Interviewer: The target is a DUF3293 domain-containing protein from Vibrio.

Target sequence: MVIEQTLWDAYKAIFFFVDKKLSFSQFCVITAWNPNSIRCSVHKNKSANKALENDLLQYRYESILAGSRDKMWTEESYAVVLSRLDSTKLAKKYRQNAIYYVQNDRIYLIPCVDCGRAEIQIGRFSQRVIDLRYGKK

Starting binder: EEEEESEEDEEEEDEKEELRFRFFLFLFSLKLLIEKFGSSALKQLYRDLYKAFKQYFDEGGSFSQFTKDVRKAFKKFLKSVQ

All structures and binding outcomes here are predictions from modeling, not measurements.

The first trial changes the binder's first helix with Glu10Asp and Glu17Gln. Stronger binder, weaker binder, or no change?

Designer: Stronger, by prediction, so this becomes the template. Asp10 only grazes target Lys44, where glutamate packed, while Gln17 keeps target Arg39 and adds Cys40. Either change could be responsible.

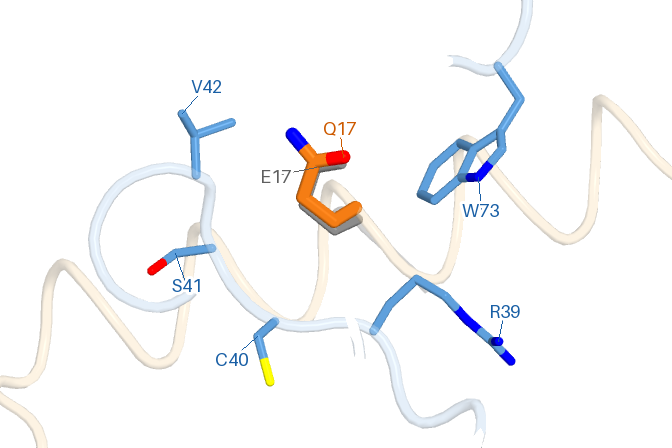
Glu17Gln near target Arg39 and Cys40, with the old side chain gray, the new one orange and target residues blue. In every panel, a dashed line is a polar contact in that particular model; the description keeps to bonds found in a majority of the models.

Interviewer: Is binding enhanced by Arg20Phe?

Designer: No, predicted binding falls sharply. Arg20 lies against target Trp73 and hydrogen-bonds to the Met72 backbone. Phenylalanine yields no reliable binding arrangement, suggesting this spot suits a flexible, positive side chain.

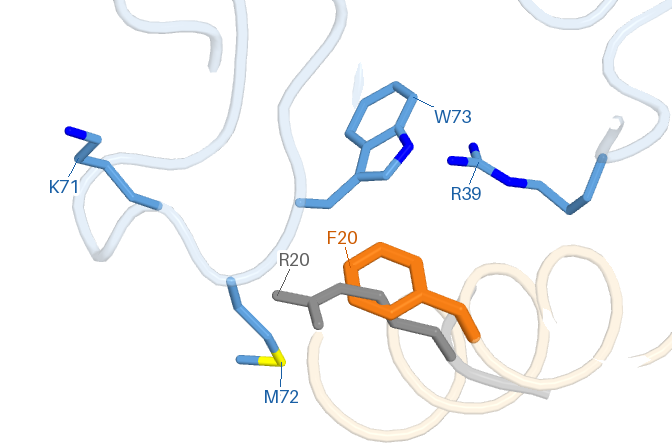
Arg20Phe beside target Met72 and Trp73.

Interviewer: Rate Arg20Glu with Phe24His as positive, negative or null for affinity.

Designer: Strongly negative in the model, which cannot place the binder with confidence. One change reverses a charge; the other puts a polar ring where Phe24 covers target Ala10, Ser68, Met72 and Trp73. Both are plausible culprits.

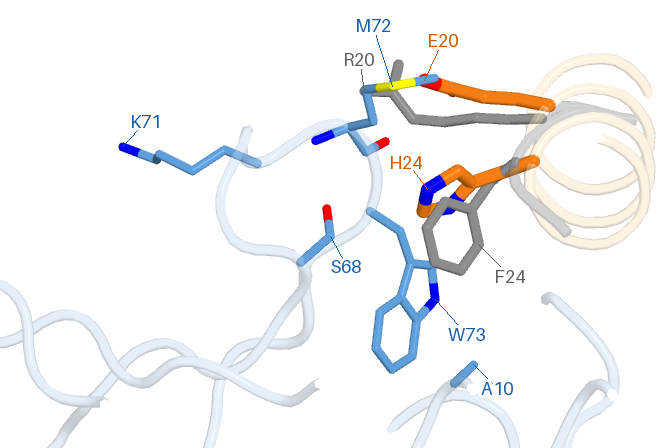
Phe24His and Arg20Glu near target Ala10, Met72 and Trp73.

Interviewer: Is Phe53Arg, in the second helix, likely to strengthen binding?

Designer: No, it is predicted to weaken it greatly. Arg53 still touches target Met72 and bonds to its backbone, while binder Arg20 loses that bond. Methionine's oily side chain probably prefers the aromatic neighbor to a charged one.

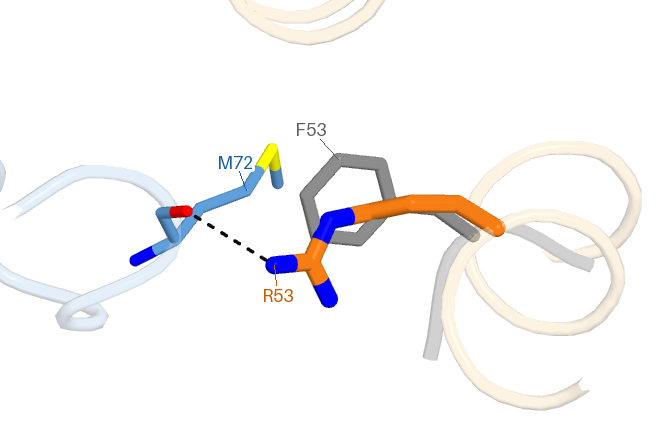
Phe53Arg beside target Met72.

Interviewer: Where would you sort Phe21Met with Tyr50Trp?

Designer: As a much weaker predicted binder. Met21 keeps target Arg39 and Trp73 but misses Leu7, and binder Gln17 slips off Arg39. Trp50 meets target Met72 as tyrosine did. The lost packing may matter, though the extra bulk at 50 could too.

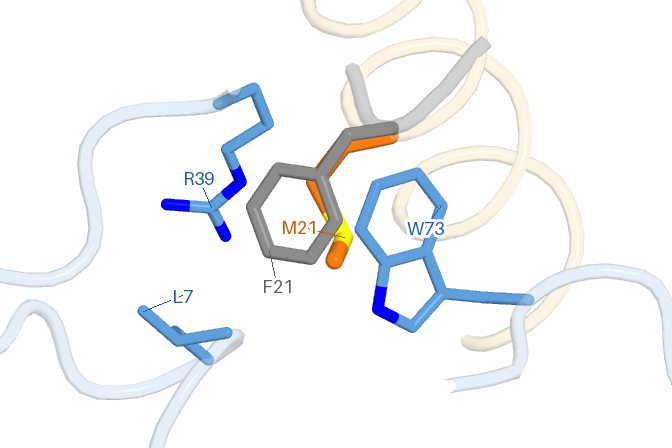
Phe21Met among target Leu7, Arg39 and Trp73.

Interviewer: Do Glu13Tyr and Phe53Met enhance binding?

Designer: No, modeled binding is diminished. The binder shifts, and position 13 moves from target Ser41 to Ile38, while Met53 stays on Met72. Binder Asp14 finds the target's Arg39 backbone but gives up its Ser41 hydrogen bond and Lys44 salt bridge, perhaps a poor trade.

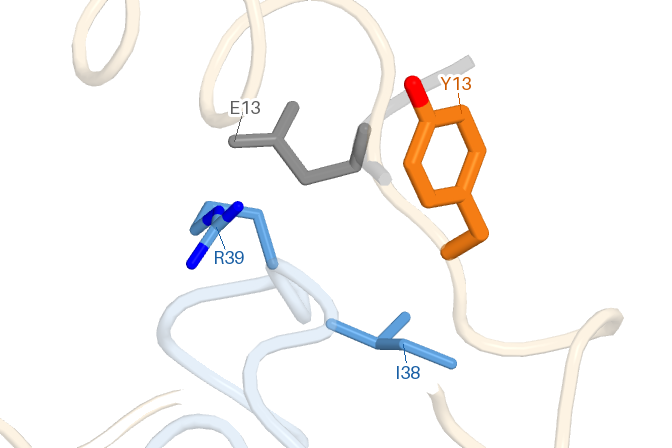
Glu13Tyr near target Ile38 and Arg39, with the old binder laid onto the new pose.

Interviewer: How does Glu3Asp rate for affinity?

Designer: Null, by prediction, so the template stays. Neither acid has a lasting contact with the target. A salt bridge from binder Lys31 to target Asp70 appears without evident benefit.

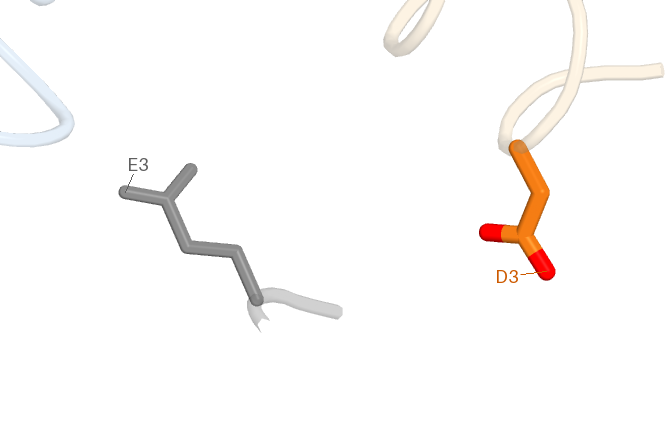
Glu3Asp, with the old binder laid onto the new pose and no target residue close enough to draw.

Interviewer: Are Glu13Arg and Gln17Ile likely to strengthen binding?

Designer: No, the expected result is far weaker binding. Arg13 leaves target Ser41, Ile17 keeps Arg39 but swaps Cys40 for Ser41, and binder Asp14 loses its bridge to Lys44. An added positive charge may suit this basic loop poorly, but isoleucine could share the blame.

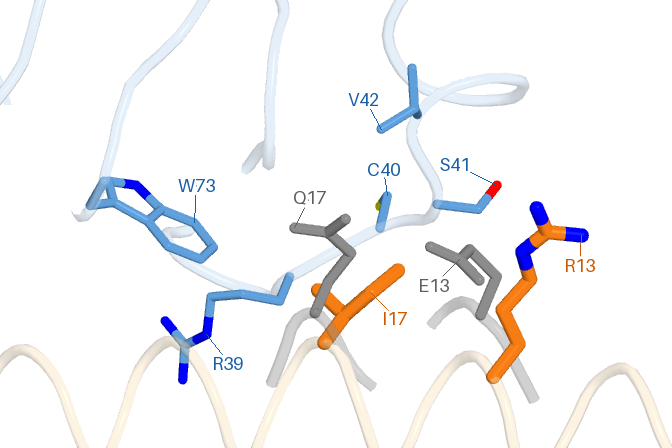
Gln17Ile and Glu13Arg near target Arg39, Cys40 and Ser41.

Interviewer: Asp10Trp with Phe21Tyr: stronger, weaker or unchanged?

Designer: Much weaker, the model says. Trp10 settles against target His43, and binder Asp14 loses its Ser41 hydrogen bond and Lys44 bridge despite making other contacts. Tyr21, like methionine earlier, misses target Leu7. Either disturbance might explain the drop.

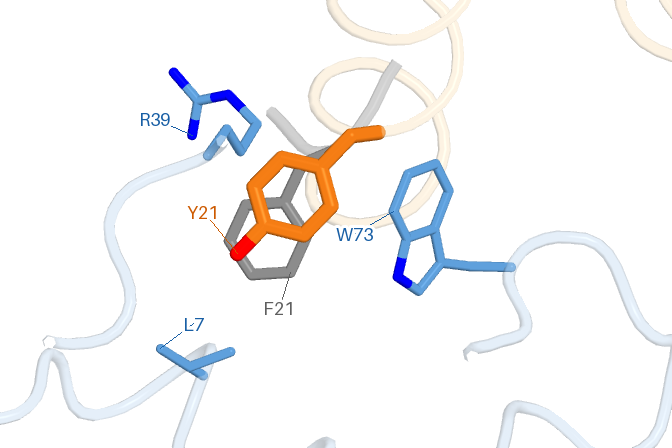
Phe21Tyr among target Leu7, Arg39 and Trp73.

Interviewer: Is binding enhanced by Asp14Glu with Leu32Gln?

Designer: Yes, predicted binding improves, and both enter the template. The longer Glu14 keeps the bonds to target Ser41 and Lys44 and now packs against Ser41. Gln32 hydrogen-bonds to target Asp9, which leucine only brushed, and binder Glu13 gains a bond to the Val42 backbone. Better polar pairing at either end of the interface may contribute.

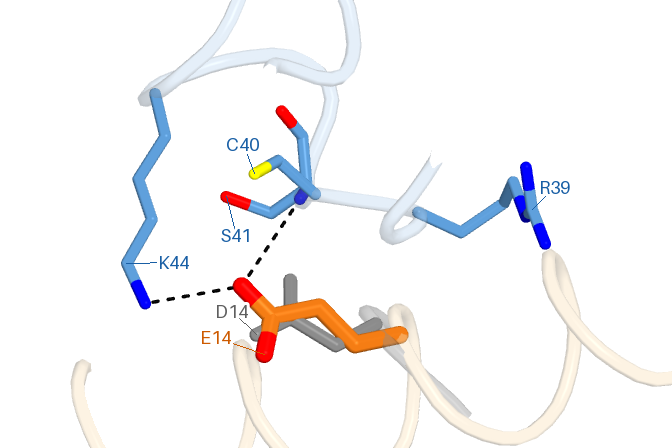
Asp14Glu beside target Cys40, Ser41 and Lys44.

Interviewer: Positive, negative or null for Phe24Ser with Tyr46His?

Designer: Heavily negative for predicted affinity. Little Ser24 retains only target Met72, abandoning Ala10, Ser68 and Trp73, and binder Arg20 and Leu25 lose packing too. His46 drops a faint contact with target Asp70. I suspect the gap at 24, though it isn't tested alone.

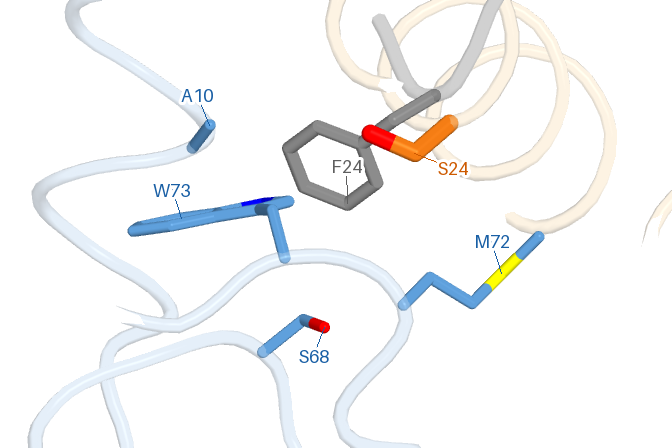
Phe24Ser facing target Ala10, Ser68, Met72 and Trp73.

Interviewer: Would Arg20Ser with Phe28Trp strengthen binding?

Designer: No, it should be far weaker, as no dependable complex is predicted. Serine is probably too short to replace arginine on target Trp73, and tryptophan may crowd Asp9, Ala10 and Ala13, where Phe28 rests.

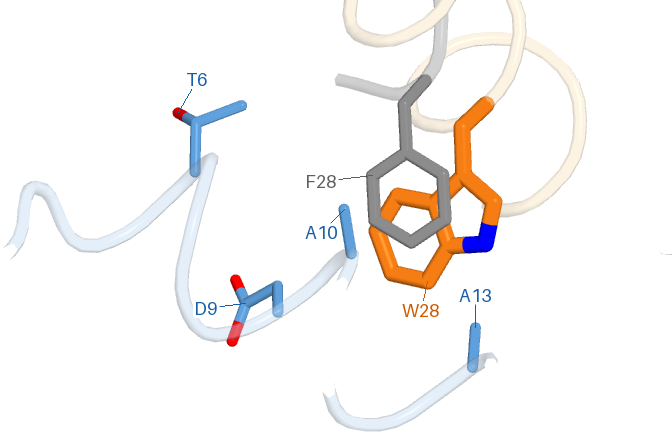
Phe28Trp near target Asp9, Ala10 and Ala13.

Interviewer: Which bin takes Glu14Asp with Gln17Glu?

Designer: Weaker predicted binder. Both restore starting residues. Asp14 keeps its polar bonds but stops packing on target Ser41, and binder Asp10 and Glu13 lose their Ser41 contact and Val42 bond, respectively. Glu17 touches target Arg39 and Cys40 without forming a salt bridge. The earlier gains may therefore involve position 14, 17 or both.

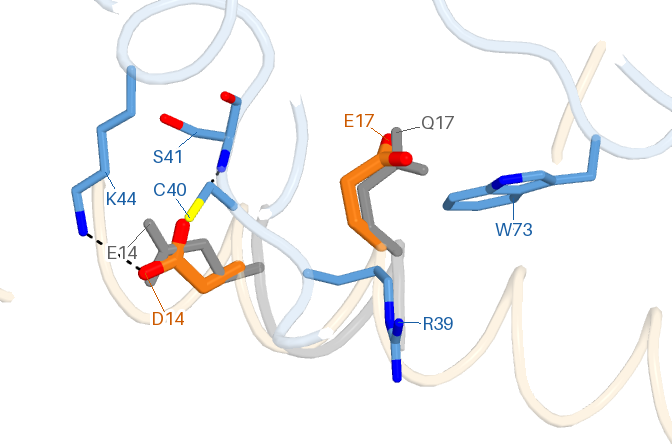
Glu14Asp and Gln17Glu near target Arg39, Ser41 and Lys44.

Interviewer: Does Leu27Ala enhance binding?

Designer: Yes, in the model, and it joins the template. Alanine still touches target Met72. Around it, binder Phe23 gains Met72 packing, Arg20 bonds to the target's Lys71 backbone, and Tyr46 bonds to Asp70. Removing bulk apparently lets this loop nestle closer.

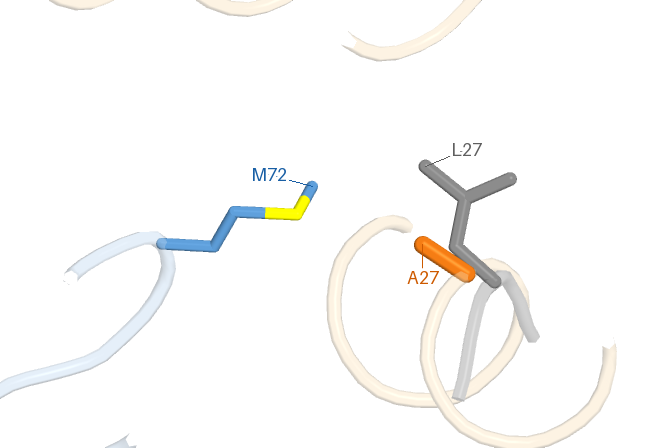
Leu27Ala beside target Met72.

Interviewer: How would you rate Glu13Asp with Lys72Ser?

Designer: Null for computed affinity, so neither is kept. Asp13 preserves the target Ser41 contact and Val42 backbone bond, though binder Glu14 loses its bond to Ser41. The binder's position 72, in its third helix, makes no steady contact either way.

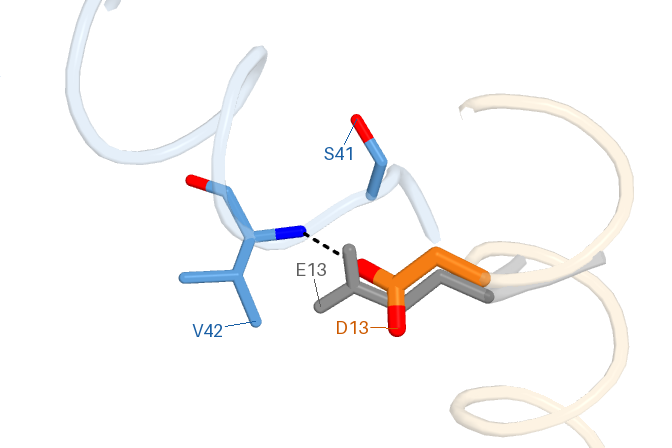
Glu13Asp beside target Ser41 and Val42.

Interviewer: Are Arg20Lys and Leu30Val likely to strengthen binding?

Designer: No, they are predicted to be neutral, and the template stands. Lys20 stays on target Trp73 but forfeits the Lys71 and Met72 backbone bonds; position 30 has no stable contact. That suggests length and positive charge matter more at 20 than those bonds do.

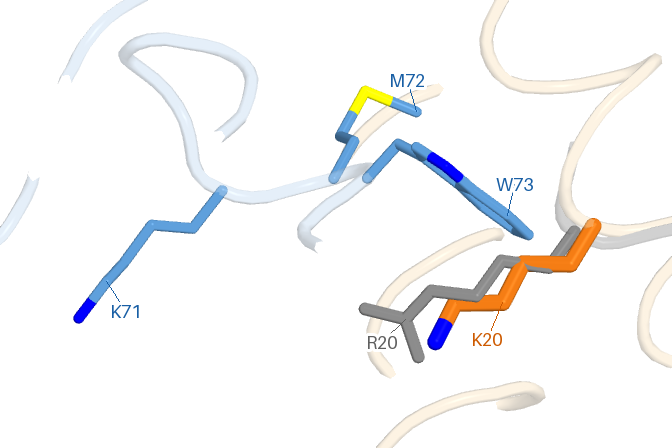
Arg20Lys beside target Lys71, Met72 and Trp73.

Interviewer: Stronger, weaker or no change for Phe23Ile?

Designer: No predicted change, so it isn't adopted. Isoleucine barely reaches target Met72, where phenylalanine packed, and binder Asp10 gains a bond to target His43. Position 23 seems peripheral.

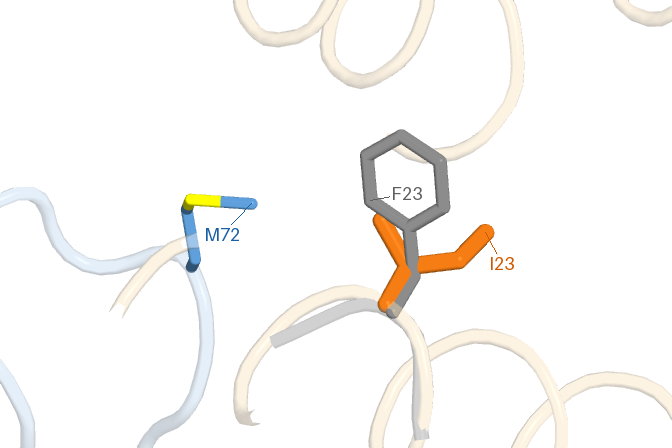
Phe23Ile beside target Met72.

Interviewer: Which design is best overall?

Designer: The template carrying Glu10Asp, Asp14Glu, Glu17Gln, Leu27Ala and Leu32Gln, predicted to bind far better than the start.

Final binder: EEEEESEEDDEEEEEKQELRFRFFLFAFSLKQLIEKFGSSALKQLYRDLYKAFKQYFDEGGSFSQFTKDVRKAFKKFLKSVQ

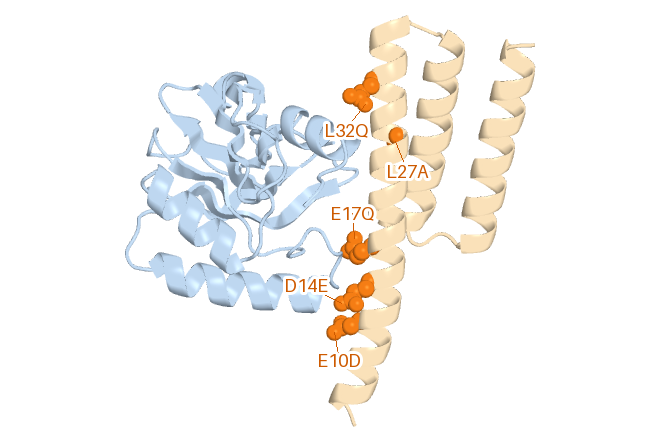
The final complex, with the target pale blue, the binder pale orange and changed side chains as orange spheres.

Interviewer: What does this target want from a binder?

Designer: The predictions favor phenylalanines at binder positions 21, 24 and 28, covering target Leu7, Ala10, Ala13, Met72 and Trp73, although each was changed only alongside another residue. Target Met72 suits nonpolar company, with aromatic rings at 50 and 53 and a small alanine at 27. Position 20 favors arginine or lysine against target Trp73.

Along the target's stretch from Arg39 to Lys44, the models favor acids at binder positions 10, 13, 14 and 18, with glutamate at 14 and glutamine at 17. Binder Gln32 and Tyr46 supply hydrogen bonds to target Asp9 and Asp70.

The predictions argue against arginine at 53 and phenylalanine at 20. Less certainly, since these changes come in pairs, they disfavor replacing the central phenylalanines, putting a short or acidic residue at 20, or exchanging the acids at 10 and 13 for bulky or positive side chains.